Q: What is the target?

A: It is a nuclear transport factor 2 family protein from Brochothrix thermosphacta, possibly a single domain of it.

Q: Here are the sequences.

Target: MTIQLPDSVRNYFQASNTYESDILLDCFVEDAIFDDIGTIYTGRVAIKNHLVQENNDLNTHTSILKGVKVKDDYLVTAKVSGDFAGSPINFNFLFTTKNEKISKIKISLVD

Starting antibody Fv, heavy and light variable domains: VH: EVQLVESGGGLVQPGGSLRLSCAASGFTFSDYIMHWVRQAPGKGLEWVAYIFARVGNTSYADSVKGRFTISADTSKNTAYLQMNSLRAEDTAVYYCARQFTVMNSTLDYWGQGTLVTVSS VL: DIQMTQSPSSLSASVGDRVTITCRASQSIKSLLAWYQQKPGKAPKLLIYSASNLQSGVPSRFSGSRSGTDFTLTISSLQPEDFATYYCQQSKSSPYTFGQGTKVEIK

Predicted starting complex, target first:
Amino acid sequence: MTIQLPDSVRNYFQASNTYESDILLDCFVEDAIFDDIGTIYTGRVAIKNHLVQENNDLNTHTSILKGVKVKDDYLVTAKVSGDFAGSPINFNFLFTTKNEKISKIKISLVD
Amino acid sequence: EVQLVESGGGLVQPGGSLRLSCAASGFTFSDYIMHWVRQAPGKGLEWVAYIFARVGNTSYADSVKGRFTISADTSKNTAYLQMNSLRAEDTAVYYCARQFTVMNSTLDYWGQGTLVTVSS
Amino acid sequence: DIQMTQSPSSLSASVGDRVTITCRASQSIKSLLAWYQQKPGKAPKLLIYSASNLQSGVPSRFSGSRSGTDFTLTISSLQPEDFATYYCQQSKSSPYTFGQGTKVEIK
Repeated sequence: MTIQLPDSVRNYFQASNTYESDILLDCFVEDAIFDDIGTIYTGRVAIKNHLVQENNDLNTHTSILKGVKVKDDYLVTAKVSGDFAGSPINFNFLFTTKNEKISKIKISLVD
Repeated sequence: EVQLVESGGGLVQPGGSLRLSCAASGFTFSDYIMHWVRQAPGKGLEWVAYIFARVGNTSYADSVKGRFTISADTSKNTAYLQMNSLRAEDTAVYYCARQFTVMNSTLDYWGQGTLVTVSS
Repeated sequence: DIQMTQSPSSLSASVGDRVTITCRASQSIKSLLAWYQQKPGKAPKLLIYSASNLQSGVPSRFSGSRSGTDFTLTISSLQPEDFATYYCQQSKSSPYTFGQGTKVEIK
């Protein structure tokens, strides 16, 4: 059963595949937190710069497998493929939103 | 603290076999890709192989393909390199190293190395 | 396979000198290039990842840059502890090839 994801979360995944930095930047609140398996990026500019560099360096593609609401957060499981040793791999993305924009993402490996 | 400790090196005749071990501690072993890199005496670094134990992905340098097998035992936090049909040119210090992240193949922690000598 | 051509193979320098080491990839590796330092009898140590990002605990006198397929490691003011061999490695795709190394010696 597919849940409705917020526009900011859907736009995040779309921009992840088109590498559109302006759309990606607009997905986040100014002081957003990105936790990439323990590496913390603070502020939407730092997050955008990291994501755009990583996506372009690795020719990444991200496919949503499922999304569920967990309390006030959105847990999205997605497959990421690209030019990296672990490809393809499934990640869990836990999104917290504020004012209809992303305030936090926590990424973890799927158990 | 992250620690990697190699063992199993020694003297072996051409055509022989050795198994190297890399005991890991200080991190969640199954979240990381582990590599072997070797260095012949007085020479540069040569990448040998990697394993991502979580999914079973492996890759090998052409110079060792078919002769070496990388494996891991996540219950022991240990990576292995089984080296068969050894040749004189396999003489080197063998390092294990941890990959920085799943998406970045930079090697951020290295063991001390174990010496393998292949000689008649 | 991606070949990494590193230059010079050795250099002599004095404490306080600015040192530049270069590495060229045989094809695009984008920014996926690491620099390592190795002292005699020791394992390599990561200095720089993704061409220009300084690893935690590495002194700020080390920096990395990229121009196309050309990559540069710079030591702004050489210290006695910086006499070592330096290697680049492409981190784009297996086989993850290294440059041949640059030995930095005291003059």

Where is the site?

A: It spans a helix around Q53 to L58, a loop around D83 to G86, and strand residues including F91 and L109. Numbering is sequential along each chain. Binder residues are marked heavy or light, and unmarked ones belong to the target. Every structure and binding effect here is computed, with no binder made or tested. Each design is compared with the reference, the best so far, beginning with the starting Fv.

Q: What does heavy Y50T + F52L + S105D do?

A: Heavy Y50 packs against A85 and hydrogen-bonds to its backbone, heavy F52 rests on G86 and I89, and heavy S105 grazes A85. The design comes out behind in the prediction. Heavy T50 hardly reaches A85, heavy L52 keeps only I89, and heavy D105 has no lasting contact. Removing both rings probably loosens the hold on this loop.

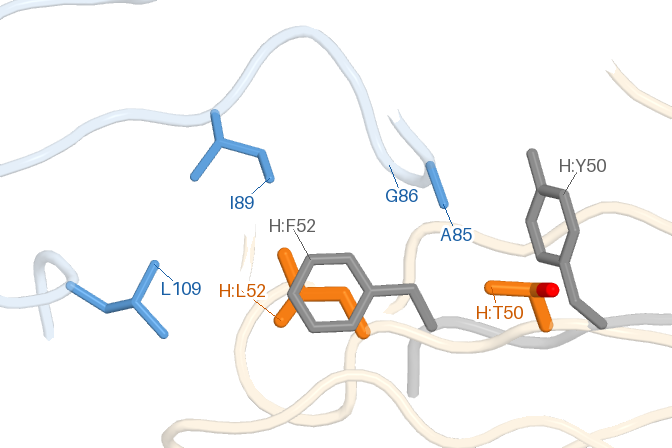
Heavy F52L + Y50T near A85, G86 and I89, with old side chains gray, new ones orange and target residues blue. Throughout, dashed lines are the polar contacts of just the one model drawn; only those that persist from model to model count as bonds in the text.

Q: And heavy I33S + F52W with light L32H?

A: Heavy I33 lies against A85, heavy F52 against G86 and I89, and light L32 against D57 and L58. Predicted binding is far worse. Heavy S33 loses A85, heavy W52 shifts to I89 and L109, and light H32 keeps the old contacts. Heavy Y50's hydrogen bond also goes, so weakened contact with A85 may contribute.

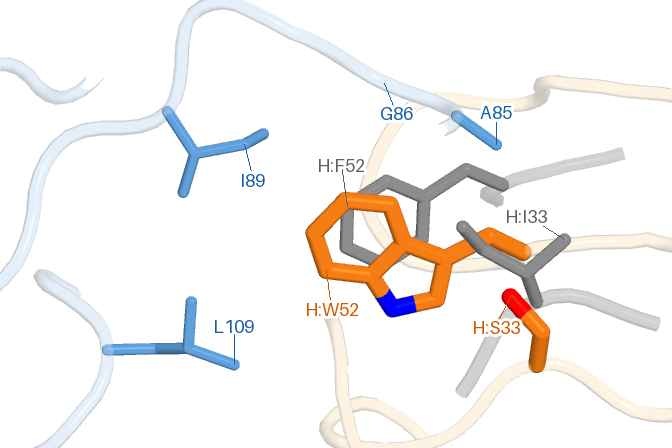
Heavy F52W + I33S near A85, G86, I89 and L109.

Q: How about heavy I33A + Y50P?

A: Both original residues touch A85. This design ranks worse. Neither replacement holds a contact, probably because alanine and proline are too short to reach the loop.

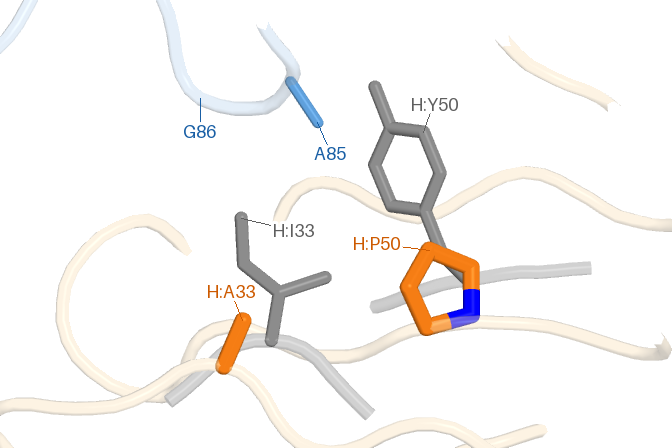
Heavy I33A + Y50P beside A85 and G86.

Q: What happens with heavy D31E + Y50S and light Y96A?

A: Heavy D31 sits against L109, heavy Y50 bonds to A85, and light Y96 brushes A85. The design is predicted to bind worse. Heavy E31 keeps L109, but the other replacements lose A85, and light K92's salt bridge to D83 disappears. New hydrogen bonds to I37 and Q53 apparently do not compensate.

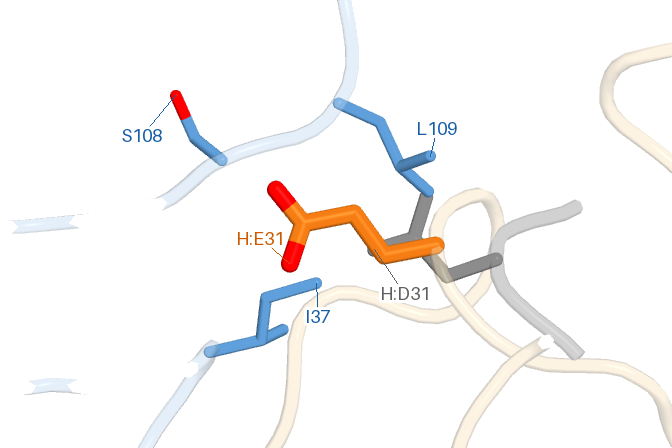
Heavy D31E near I37, S108 and L109.

Q: What about heavy R54V with light K30V?

A: Heavy R54 lies along L109 and hydrogen-bonds to the V110 backbone. Light K30 touches D57 and hydrogen-bonds to N59 and the N56 backbone. The prediction puts this design far behind. Heavy V54 only skims L109, and light V30 keeps just D57. Valine's short, nonpolar side chain cannot make those bonds, a plausible cause, though either swap could dominate.

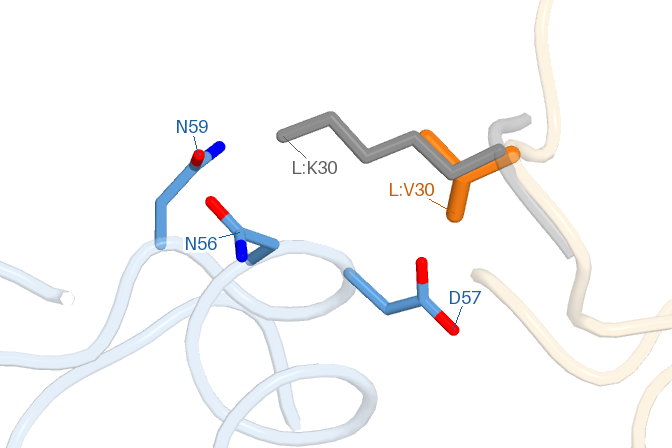
Light K30V beside N56, D57 and N59.

Q: How does heavy Y50M + V102Y with light L32A fare?

A: Heavy Y50 bonds to A85, heavy V102 nestles against F84, F91 and L109, and light L32 covers D57 and L58. It ranks far worse. Heavy M50 touches A85 without the bond, heavy Y102 meets I37 and F91 but misses F84 and L109, and light A32 scarcely reaches D57. Tyrosine may be too bulky here, while alanine leaves L58 less covered.

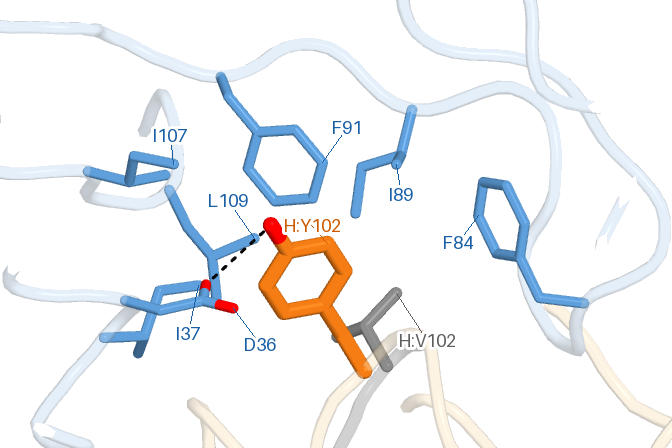
Heavy V102Y among I37, F84, F91 and L109.

Q: And heavy V102P with light N53Y?

A: Heavy V102 contacts F84, F91 and L109, while light N53 has no stable partner. This design comes out ahead in the prediction and becomes the reference. Heavy P102 keeps F91 and L109, trading F84 for I37, and light Y53 grazes Q53. Compact proline may suit this nonpolar patch and stiffen its own loop, but the swaps share the credit. Heavy Y50's hydrogen bond is lost, so it seems dispensable.

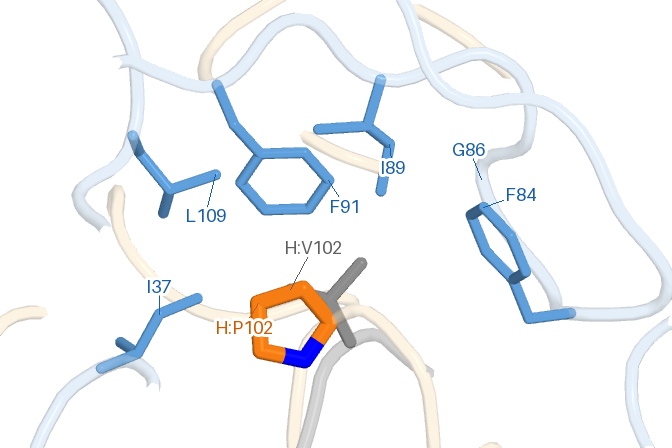
Heavy V102P among I37, F84, F91 and L109.

Q: What does heavy N57L do alone?

A: Heavy N57 only brushes G86 and S87. Predicted binding is better, and the swap joins the reference. Heavy L57 settles against A85, whose methyl group likely favors leucine over a polar amide.

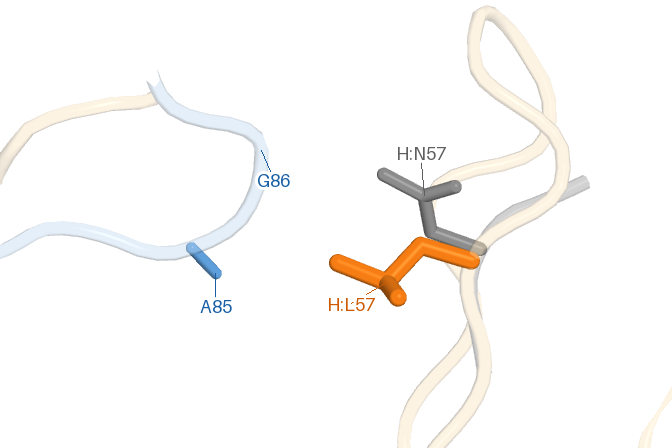
Heavy N57L near A85 and G86, with the old binder laid onto the new pose.

Q: How about heavy Y50I with light S31G + Y96R?

A: Heavy Y50 now only skims A85, and light Y96 has no steady partner. Light S31 touches Q53 and makes a backbone hydrogen bond with D57. The design ranks worse. Light G31 keeps that bond but loses Q53, heavy I50 and light R96 graze A85, and heavy F52 leaves G86 and I89. Thinner packing may matter, but the contacts single out no cause.

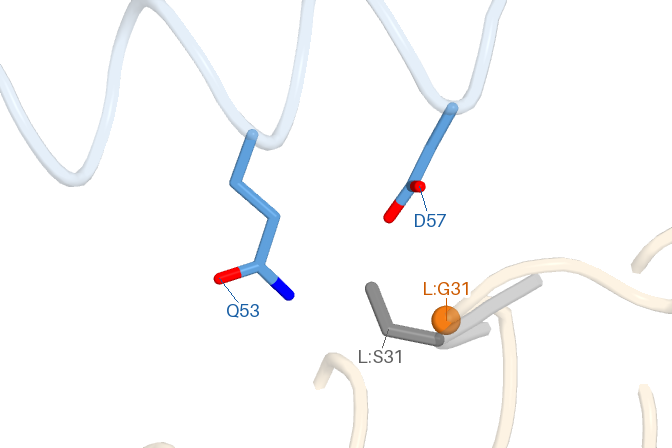
Light S31G beside Q53 and D57.

Q: What comes of heavy I33F + G56D + F100L?

A: In this reference heavy I33 and heavy G56 make no lasting contact, and heavy F100 rests on T39. The design is predicted to bind better, so all three swaps carry forward. Heavy F33 reaches A85, heavy D56 has no partner, and heavy L100 hardly touches T39. Heavy F52 loses G86 and I89. The new ring against A85 is a plausible gain, though it is not isolated.

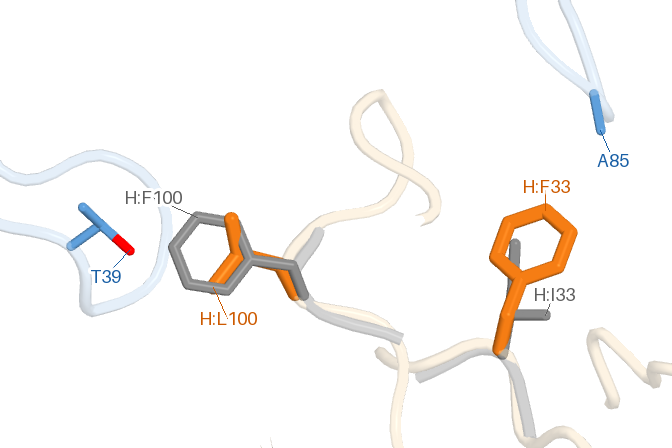
Heavy F100L + I33F with T39 and A85.

Q: And heavy D31V + M103F?

A: Heavy D31 touches L109, and heavy M103 sits among E54, L58, V80, F84 and F91. This design falls behind in the prediction. Both replacements keep those contacts and heavy F103 adds I37, but heavy R54 and heavy P102 lose L109. A rigid ring may fit less well than flexible methionine and displace its neighbors, although heavy D31V could also contribute.

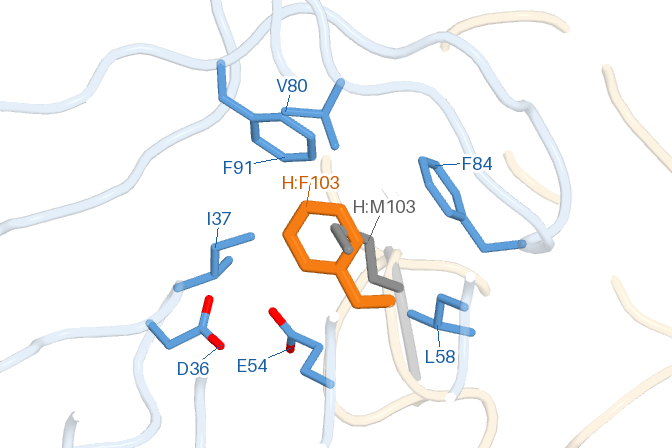
Heavy M103F among I37, E54, L58, V80, F84 and F91.

Q: What about heavy F33W + P102F with light Y96W?

A: Heavy F33 rests on A85, which light Y96 grazes, and heavy P102 meets I37, F91 and L109. The result ranks far worse. Heavy W33 adds G86, heavy F102 exchanges I37 for F84 and I89, and light W96 makes no stable contact. Heavy L57 loses A85, while hydrogen bonds from heavy R54 to V110 and light Y49 to Y41 vanish. The larger rings may push the binder out of position.

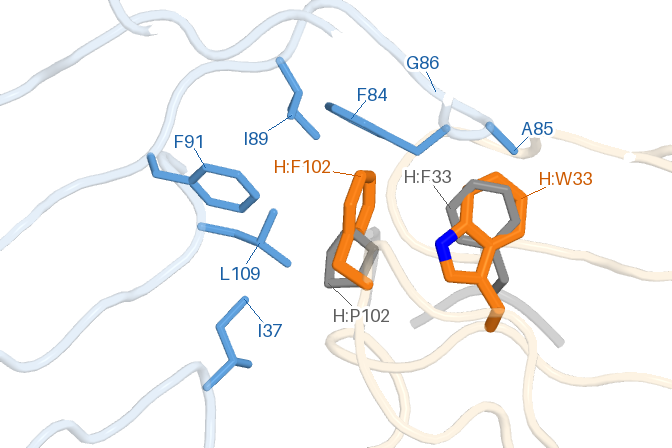
Heavy P102F + F33W near F84, A85, G86, I89, F91 and L109.

Q: How does heavy D31W with light K30R do?

A: Heavy D31 touches L109, and light K30 engages N56, D57 and N59. Predicted binding is about the same, so the reference stays. Heavy W31 adds S108 and a hydrogen bond to D111. Light R30 gives up N56 and N59, bonding to the D57 backbone and forming a salt bridge with D83. Gains and losses may cancel.

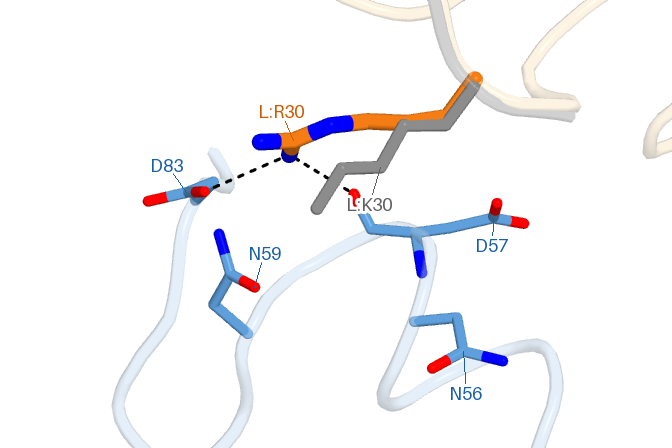
Light K30R near N56, D57, N59 and D83.

Q: And heavy S105A with light S91A + K92R?

A: Neither serine has a steady contact, and light K92 only brushes D83. The design ranks level with the reference and is not kept. The alanines stay out of contact, while light R92 gains a salt bridge and a backbone hydrogen bond with D83. Light K30's lost bond to N59 and light L32's lost contact with L58 may offset this.

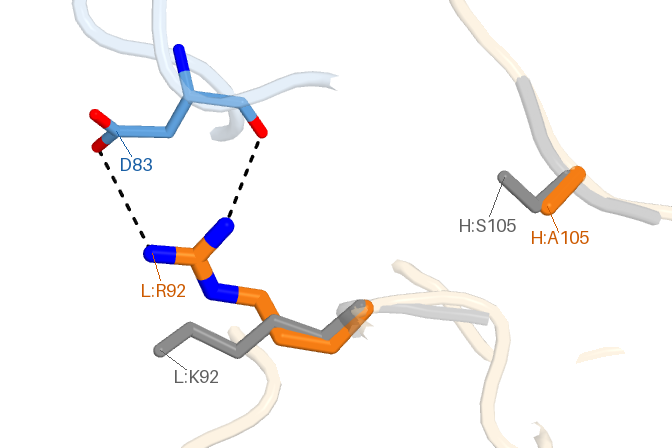
Light K92R + heavy S105A, shown with D83.

Q: What does heavy L100A do?

A: Heavy L100 just skims T39. The prediction is essentially unchanged, and the reference stands. Heavy A100 has no lasting contact, suggesting that the leucine contributes little.

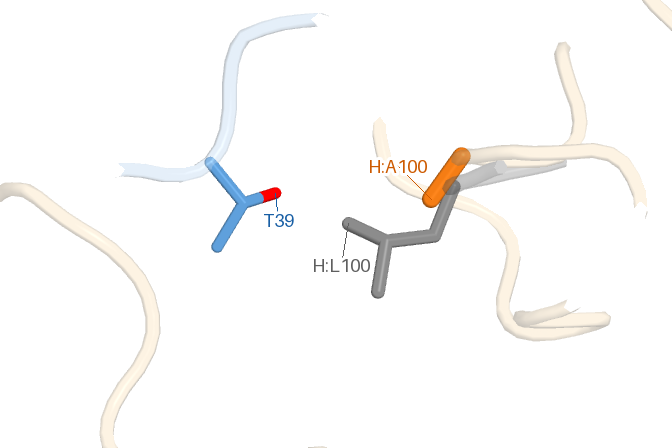
Heavy L100A near T39.

Q: Which design is best overall?

A: The one carrying heavy I33F + G56D + N57L + F100L + V102P and light N53Y. It is predicted to bind far better than the start, with a confidently modelled interface.

Its sequence is: VH: EVQLVESGGGLVQPGGSLRLSCAASGFTFSDYFMHWVRQAPGKGLEWVAYIFARVDLTSYADSVKGRFTISADTSKNTAYLQMNSLRAEDTAVYYCARQLTPMNSTLDYWGQGTLVTVSS VL: DIQMTQSPSSLSASVGDRVTITCRASQSIKSLLAWYQQKPGKAPKLLIYSASYLQSGVPSRFSGSRSGTDFTLTISSLQPEDFATYYCQQSKSSPYTFGQGTKVEIK

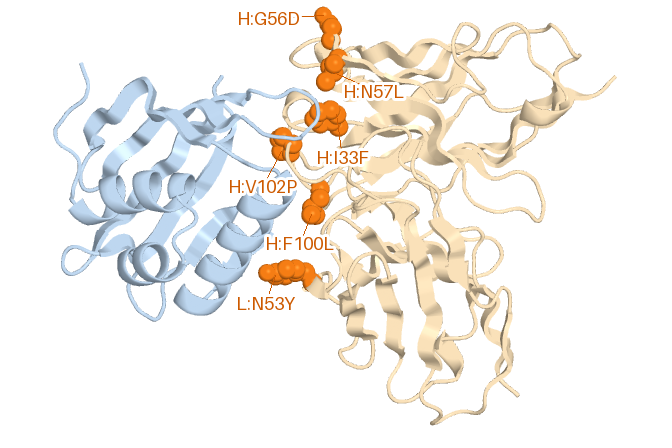
The final complex, with the target pale blue, the binder pale orange and side chains that differ from the start as orange spheres.

Q: What does this target want from a binder?

A: The predictions favor compact proline at heavy 102 and flexible methionine at heavy 103, against the largely nonpolar surface of I37, L58, V80, F84, F91 and L109. A85 suits nonpolar cover from heavy F33 and heavy L57, the latter being the only gain traced to a single swap.

Around that core, they favor long hydrogen-bond donors: heavy R54 for the V110 backbone, and lysine or arginine at light 30 near D57. Light S31 and light L32 line the helix, while light Y49 and light Y53 meet Y41 in the final model.

Designs rank worse with aromatic rings at heavy 102 or 103, small residues at heavy 33, or replacements for heavy Y50, though those swaps always come with others. Extra salt bridges to D83 bring no net predicted gain in the combinations tried.